Designing a nanobody against a four-helix bundle copper-binding protein

The target is a four-helix bundle copper-binding protein from Xanthomonadales.

Target sequence: MLRFLNPSPDTASARAVEACLRCYSTCMSAGLLPYRGVSEAWLDDEVRQLLIVTAELCKVTAKYLRTGNSQAGALCAVCADLCSECADACDARGGLTECARDCRLCTSRSRDVARM

Starting nanobody, numbered sequentially rather than by an antibody scheme: EVQLVESGGGVVQPGRSLRLSCAASGFTDEDNLFHWVRQAPGKGLEWIGNIMPDGSAVYNPSLKSLVTISRDDSTNTLYLQMNSLRAEDTAIYYCARDGEGPIIGFLLGHPFAYWGKGTLVTVSS

All structures and outcomes below are computed predictions that have not been verified by experiment.

Round 1. Asn50Arg/Met52Gln changes the binder's CDR2, where Asn50 hydrogen-bonds to target Ser25 and Ser29, and Met52 rests against target Leu21 and Ser25. All told, the variant is predicted to bind more weakly, so the starting design remains the running best. No reliable pose emerges, but arginine may be too long for a spot between two small serines, and glutamine gives up nonpolar surface.

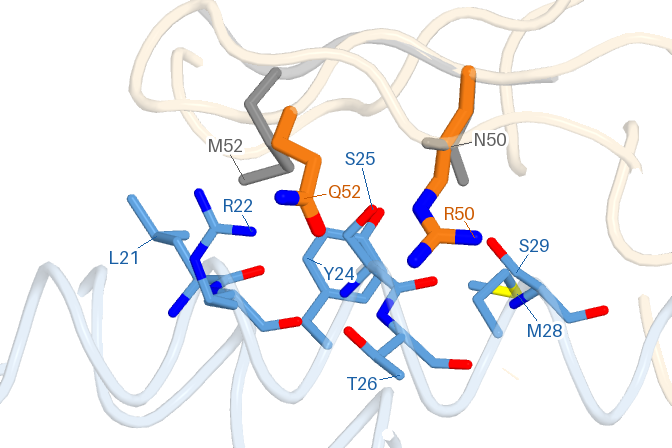
Asn50Arg/Met52Gln laid onto the earlier pose near target Leu21, Ser25 and Ser29, with old side chains gray, new ones orange and target residues blue. These views use one predicted model apiece and draw its polar contacts as dashes; the text counts only contacts that most of the models share.

Round 2. Phe112Val replaces a CDR3 ring that lies against target Leu32. The variant is predicted to perform worse than the running best and is dropped. Its placement is uncertain, though valine probably cannot reach far enough to cover that leucine.

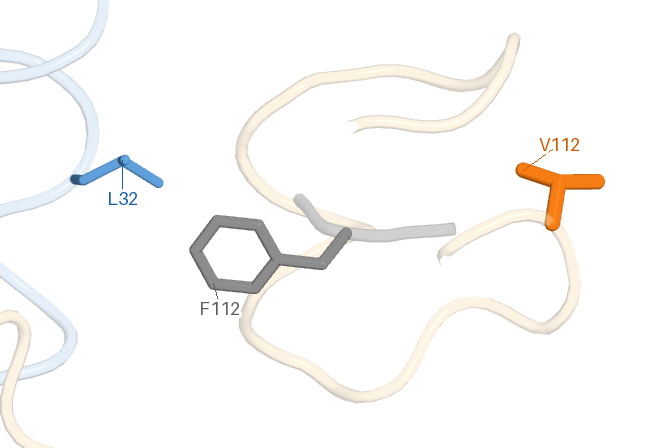
Phe112Val laid onto the earlier pose beside target Leu32.

Round 3. Ile103Arg/Phe106Tyr alters CDR3, where Ile103 leans on target Glu56 and Phe106 only grazes target Ile52 and Glu56. Predicted affinity is about the same, and neither mutation is kept. Tyr106 now meets target Met28, Ile52 and Glu56, while Arg103 finds no lasting partner despite the nearby acid. The gain and loss may cancel.

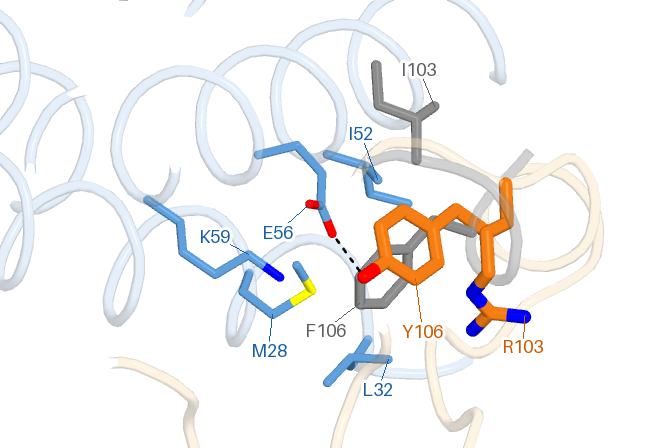
Ile103Arg/Phe106Tyr with target Met28, Ile52 and Glu56.

Round 4. His35Phe changes a CDR1 residue at the fringe of target Met28 and Leu32. With it, the binder is expected to bind about as tightly, so histidine stays. In a shifted pose, Phe35 contacts target Met28 and binder Pro53 reaches target Leu21, extra packing that brings no evident benefit.

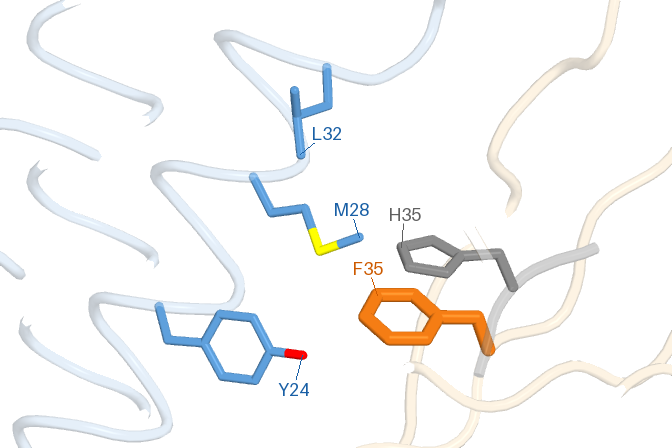
His35Phe with target Tyr24, Met28 and Leu32.

Round 5. Asn50Arg/Asp98Gly replaces the binder's partner for target Ser25 and Ser29, along with the CDR3 aspartate that hydrogen-bonds to target Tyr24. Afterward, the binder is predicted to bind far more loosely, and the pair is discarded. There is no dependable pose. The drop exceeds that in round 1, which shares Arg50, hinting that Asp98 matters.

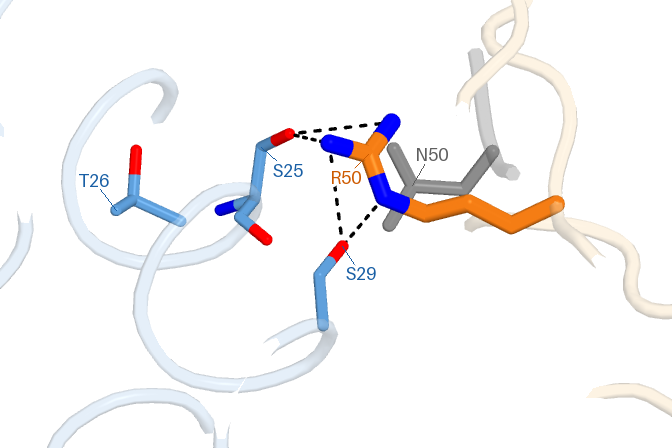
Asn50Arg with target Ser25, Thr26 and Ser29.

Round 6. Val58Leu lengthens a CDR2 side chain that sits against target Ser29. Overall, the variant is predicted to bind much as before and is not adopted. Leu58 moves onto target Ser25 as the pose shifts, and binder Asn32 gains a hydrogen bond to target Lys59. Leucine seems merely to trade one serine for another.

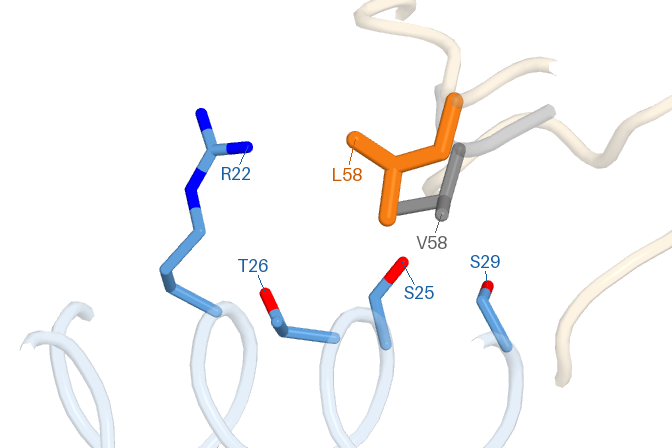
Val58Leu with target Ser25 and Ser29.

Round 7. Asp31Tyr/Val58Glu/Asp98Trp/Pro111Met spans all three CDRs. Asp31 forms a salt bridge with target Arg66, Asp98 bonds to target Tyr24, and Val58 and Pro111 touch target Ser29 and Leu32, respectively. The variant is predicted to perform far worse than the running best and is dropped. It cannot be placed reliably; losing two polar links while adding bulky rings is a plausible cause.

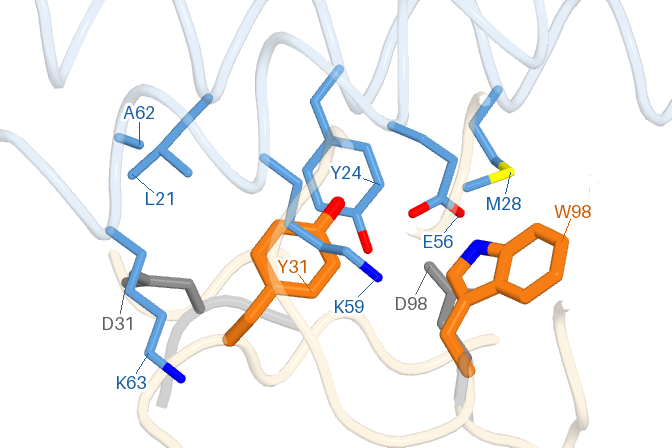
Asp31Tyr/Asp98Trp laid onto the earlier pose near target Tyr24, Lys59 and Lys63.

Round 8. Leu33Phe/Phe112Val changes the ring on target Leu32 and the CDR1 leucine that nestles among target Tyr24, Ser25 and Met28, with a backbone hydrogen bond to that tyrosine. Predicted affinity decreases, and both original residues stay. No trustworthy pose results. Phe112Val is already unfavorable alone, so this says little about Leu33Phe.

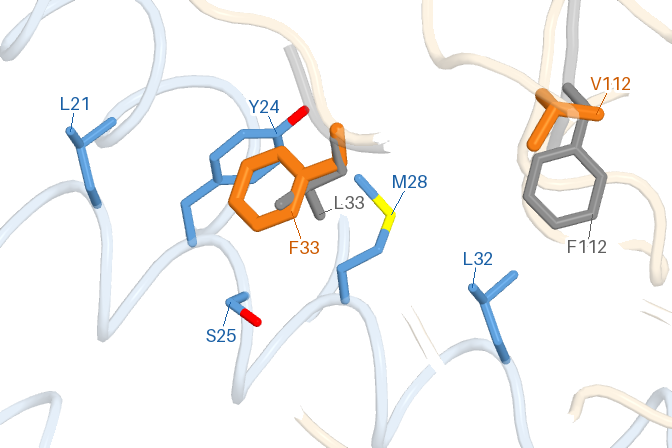
Leu33Phe/Phe112Val laid onto the earlier pose near target Tyr24, Met28 and Leu32.

Round 9. Asn32Tyr/Pro102Leu changes two lightly engaged residues: Asn32 in CDR1 brushes target Tyr24 and Lys59, and Pro102 in CDR3 brushes target Glu56. With this pair, the binder is expected to bind more tightly and becomes the running best. The pose shifts, and Leu102 packs against target Tyr24, Met28, Ala55 and Glu56, with a backbone hydrogen bond to the last. Tyr32 remains peripheral. Leucine offers more nonpolar surface and the backbone NH that proline lacks, which may help, although neither mutation is tested alone.

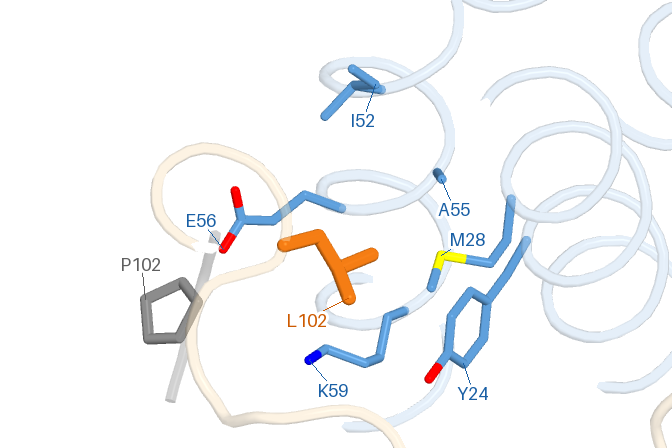
Pro102Leu, with the old binder laid onto the new pose, near target Tyr24, Met28, Ala55 and Glu56.

Round 10. In Glu30Asp/Pro53Ala/Val58Asn/Pro111Leu, Glu30 has no stable partner, Pro53 touches target Leu21, Val58 now skims target Arg22, Ser25 and Thr26, and Pro111 rests on target Leu32 and Tyr35. After these mutations, the binder is predicted to bind more tightly, and all four carry forward. In a shifted pose, Asn58 hydrogen-bonds to target Ser25 and Ser29, while binder Asn50 loses its bond to the former. Leu111 reaches target Ile52; Asp30 and Ala53 make no lasting contact. Matching an amide to hydroxyls and a leucine to a nonpolar patch plausibly contributes.

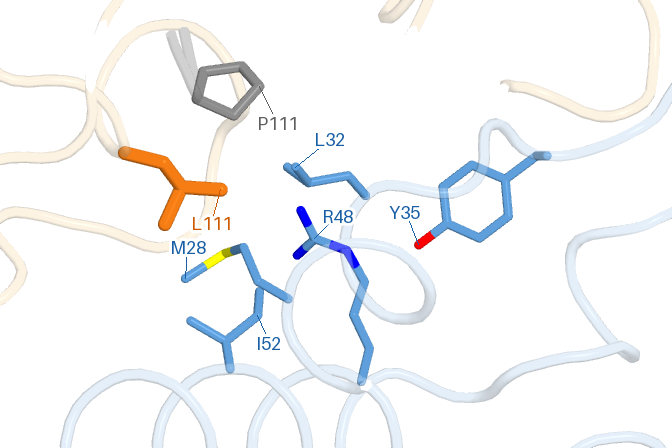
Pro111Leu with target Leu32, Tyr35 and Ile52.

Round 11. Leu33Phe/Phe106Gly enlarges the leucine on target Tyr24, Ser25 and Met28 and removes a ring now covering target Gln49, Ile52 and Val53. Phe106 also has a backbone hydrogen bond to target Arg48. All told, modelled binding is far weaker, and the pair is rejected. Gly106 disengages, Phe33 lies against target Leu21, Tyr24 and Lys59, and binder Asn50 and Met52 lose contacts as the pose moves. Crowding in CDR1 and lost packing in CDR3 could both be responsible.

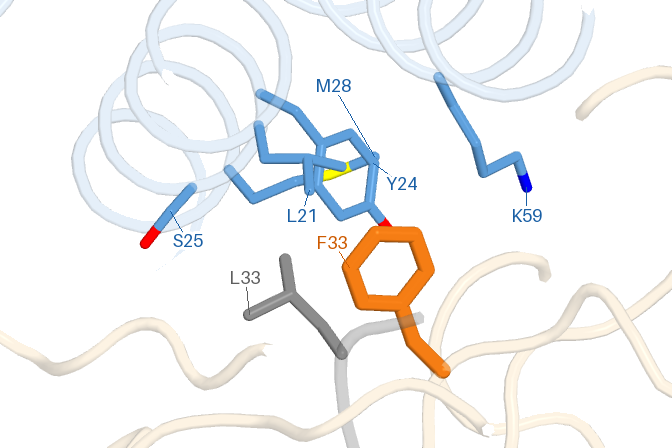
Leu33Phe with target Leu21, Tyr24, Met28 and Lys59.

Round 12. In Asp29Leu/Tyr32Met/Phe106His/Leu111His, Asp29 grazes target Lys63, Tyr32 leans on target Lys59, and Phe106 and Leu111 share the patch around target Ile52. The variant is predicted to perform worse than the running best and is set aside. Met32 keeps the lysine contact and Leu29 has no regular partner. His106 makes a backbone hydrogen bond to target Tyr35, and His111 moves to target Met28. The more polar histidines may suit the vacated patch poorly.

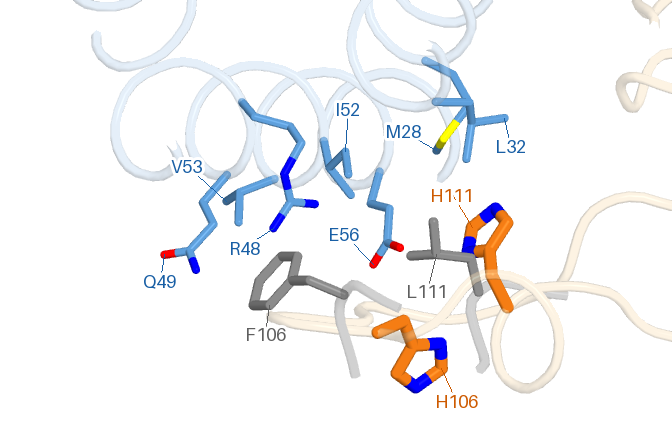
Phe106His/Leu111His with target Met28, Gln49, Ile52 and Val53.

Round 13. Asn58Gly/Tyr59Leu replaces the amide bonded to target Ser25 and Ser29 and a neighbor that just reaches target Leu33. Predicted affinity falls sharply, so the running best stands. Gly58 only skims target Ser25, Leu59 has no consistent contact, and binder Leu111 leaves target Ile52. Lost hydrogen bonds and a more flexible CDR2 are likely contributors.

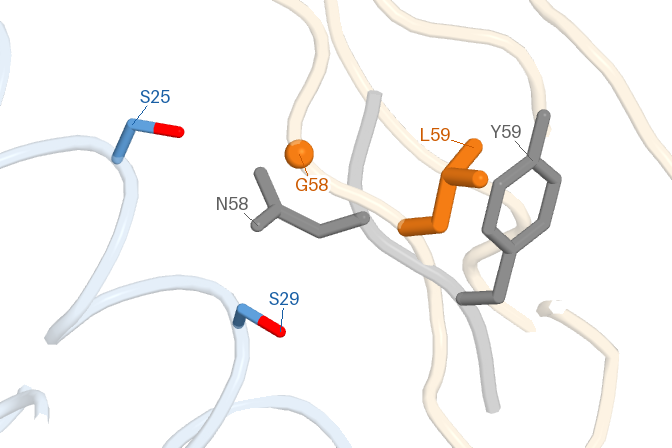
Asn58Gly/Tyr59Leu with target Ser25 and Ser29.

Round 14. Asp31Asn neutralizes a CDR1 residue that touches target Leu21 and forms a salt bridge with target Arg66. With it, the binder is expected to bind more tightly and becomes the running best. Asn31 packs against both residues, while binder Asp29 takes over the salt bridge. Binder Glu100 also pairs with target Lys63, and binder Leu102 reaches target Val60, though some packing elsewhere is lost. Removing one charge seemingly lets other acidic residues find better pairings.

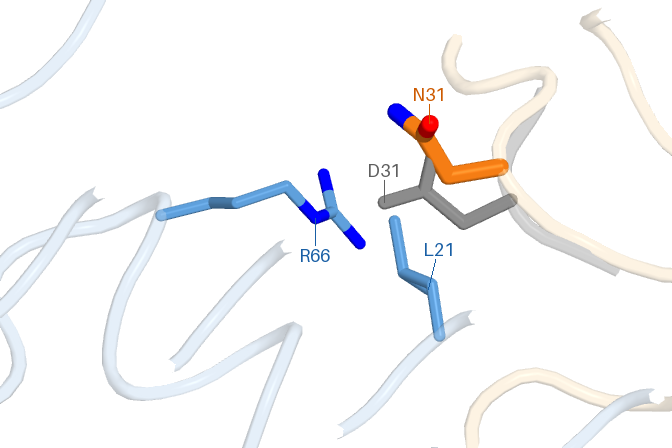
Asp31Asn with target Leu21 and Arg66.

Round 15. In Tyr32Gly/Met52Phe/Asn58Val/Gly101Asp, Tyr32 lies on target Lys59 and hydrogen-bonds to target Arg66, Met52 touches target Tyr24, Asn58 bonds to target Ser25 and Ser29, and Gly101 has a backbone bond to target Lys59. Afterward, the binder is predicted to bind much more loosely, and nothing is kept. It adopts a different pose, with Phe52 on target Leu21, Val58 on target Tyr24 and Ser25, and Gly32 and Asp101 disengaged. The new packing apparently cannot replace the lost hydrogen bonds.

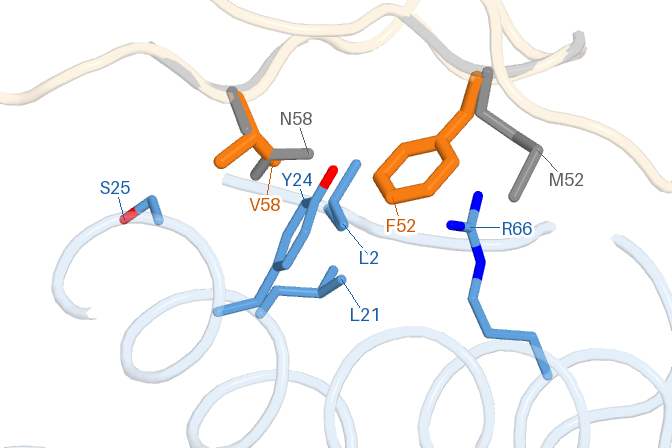
Met52Phe/Asn58Val, with the old binder laid onto the new pose, near target Leu21, Tyr24 and Ser25.

Round 16. Tyr32Ile/Leu33Val changes adjacent CDR1 residues, the first engaging target Lys59 and Arg66, the second target Tyr24, Ser25 and Met28. The variant is predicted to perform far worse than the running best and is dropped. Its pose is unresolved, but isoleucine lacks tyrosine's hydroxyl, and two beta-branched residues may shorten the loop's reach or distort it.

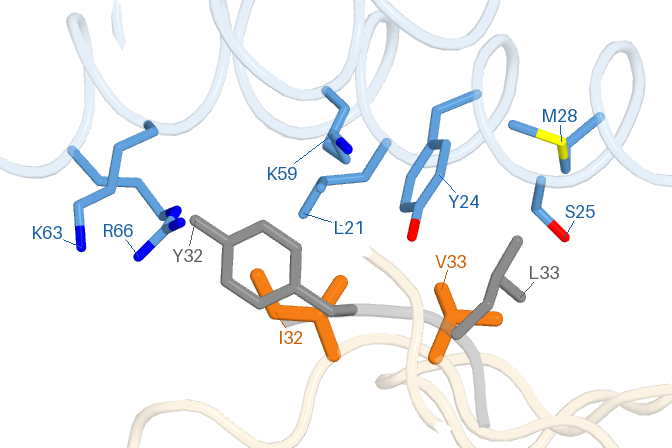
Tyr32Ile/Leu33Val laid onto the earlier pose near target Tyr24, Met28, Lys59 and Arg66.

Round 17. Asn31Asp/Tyr32Asn/Asn58Val/Asp98Glu restores three starting residues and lengthens the acid bonded to target Tyr24. Between them, Asn31 and Tyr32 contact target Leu21, Lys59 and Arg66, while Asn58 holds target Ser25 and Ser29. Computed affinity drops steeply, leaving the running best unchanged. Asp31 and Glu98 form salt bridges with target Arg66 and Lys59, respectively, and Asn32 bonds to that lysine. However, Val58 hardly reaches the serines, and binder Glu100 and Gly101 lose their polar links in the shifted pose. The new salt bridges seem insufficient compensation.

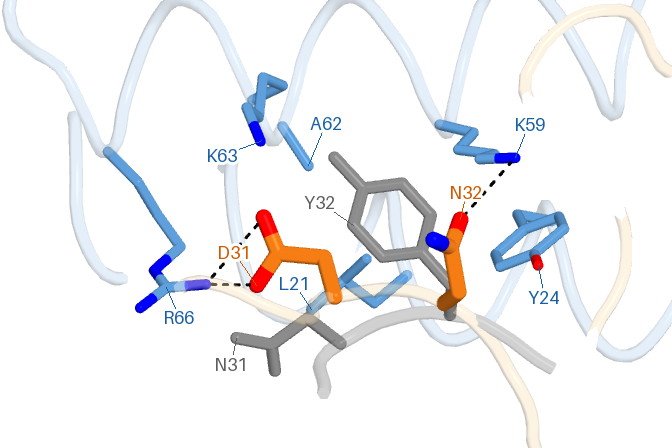
Asn31Asp/Tyr32Asn with target Leu21, Lys59 and Arg66.

Round 18. Tyr32Asn/Asn58Thr/Gly101Asp/Leu102Gly replaces Tyr32 on target Lys59 and Arg66, Asn58 on the target serines, Gly101 on target Lys59, and Leu102 on target Glu56 and Val60. With these mutations, the binder is expected to bind far less tightly, and none is retained. No convincing pose remains to show why, although disturbing all three CDRs probably removes too much support.

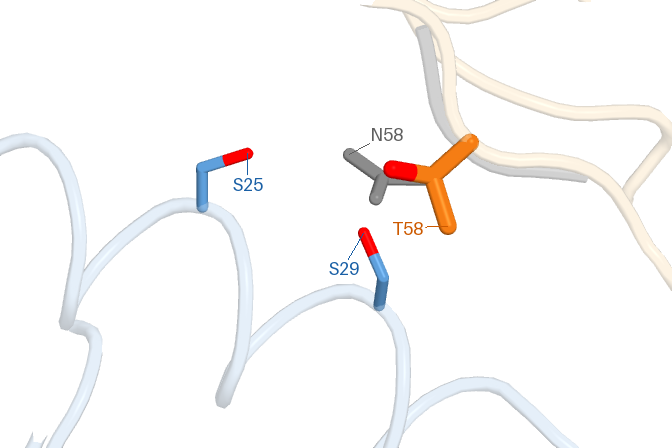
Asn58Thr laid onto the earlier pose near target Ser25 and Ser29.

The overall best is the round 14 design, which carries Glu30Asp/Asp31Asn/Asn32Tyr/Pro53Ala/Val58Asn/Pro102Leu/Pro111Leu. It is predicted to bind far better than the starting nanobody, with a confidently modelled interface.

Final sequence: EVQLVESGGGVVQPGRSLRLSCAASGFTDDNYLFHWVRQAPGKGLEWIGNIMADGSANYNPSLKSLVTISRDDSTNTLYLQMNSLRAEDTAIYYCARDGEGLIIGFLLGHLFAYWGKGTLVTVSS

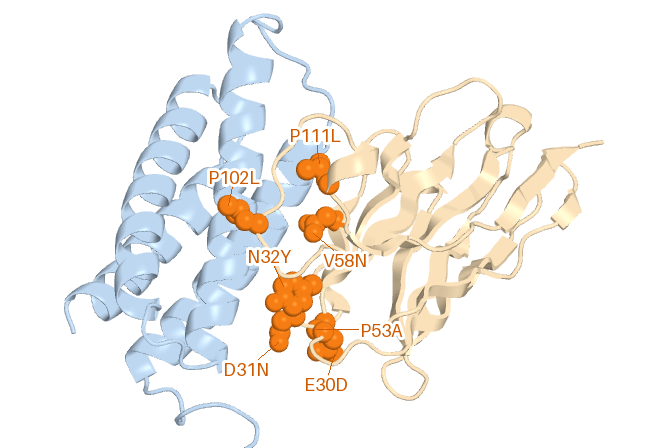
The final complex, with the target pale blue, the binder pale orange and side chains that differ from the start as orange spheres.

The predictions favor a binder that pairs hydrophobic packing with short polar side chains. Around target Tyr24 and Met28, that means binder Leu33, supported by Met52 and a hydrogen-bonding Asp98. Target Ser25 and Ser29 suit the amides of binder Asn50 and Asn58, while target Leu32 suits the large aromatic rings of binder Trp47 and Phe112. Along target Gln49 to Val60, the favored partners are the nonpolar Leu102, Ile104, Phe106 and Leu111 of CDR3. The basic patch of target Lys59, Lys63 and Arg66 is met by binder Asp29 and Glu100, a neutral Asn31, a hydrogen-bonding Tyr32, and the backbones of Gly99 and Gly101.

The clearest single-position lessons from the predictions are to prefer asparagine over aspartate at binder position 31 and to avoid shrinking Phe112 to valine. Combined mutations argue, less conclusively, against arginine at binder position 50, aspartate at 101, glycine or histidine at 106, and replacing Tyr32, Leu33, Asn58 or Asp98.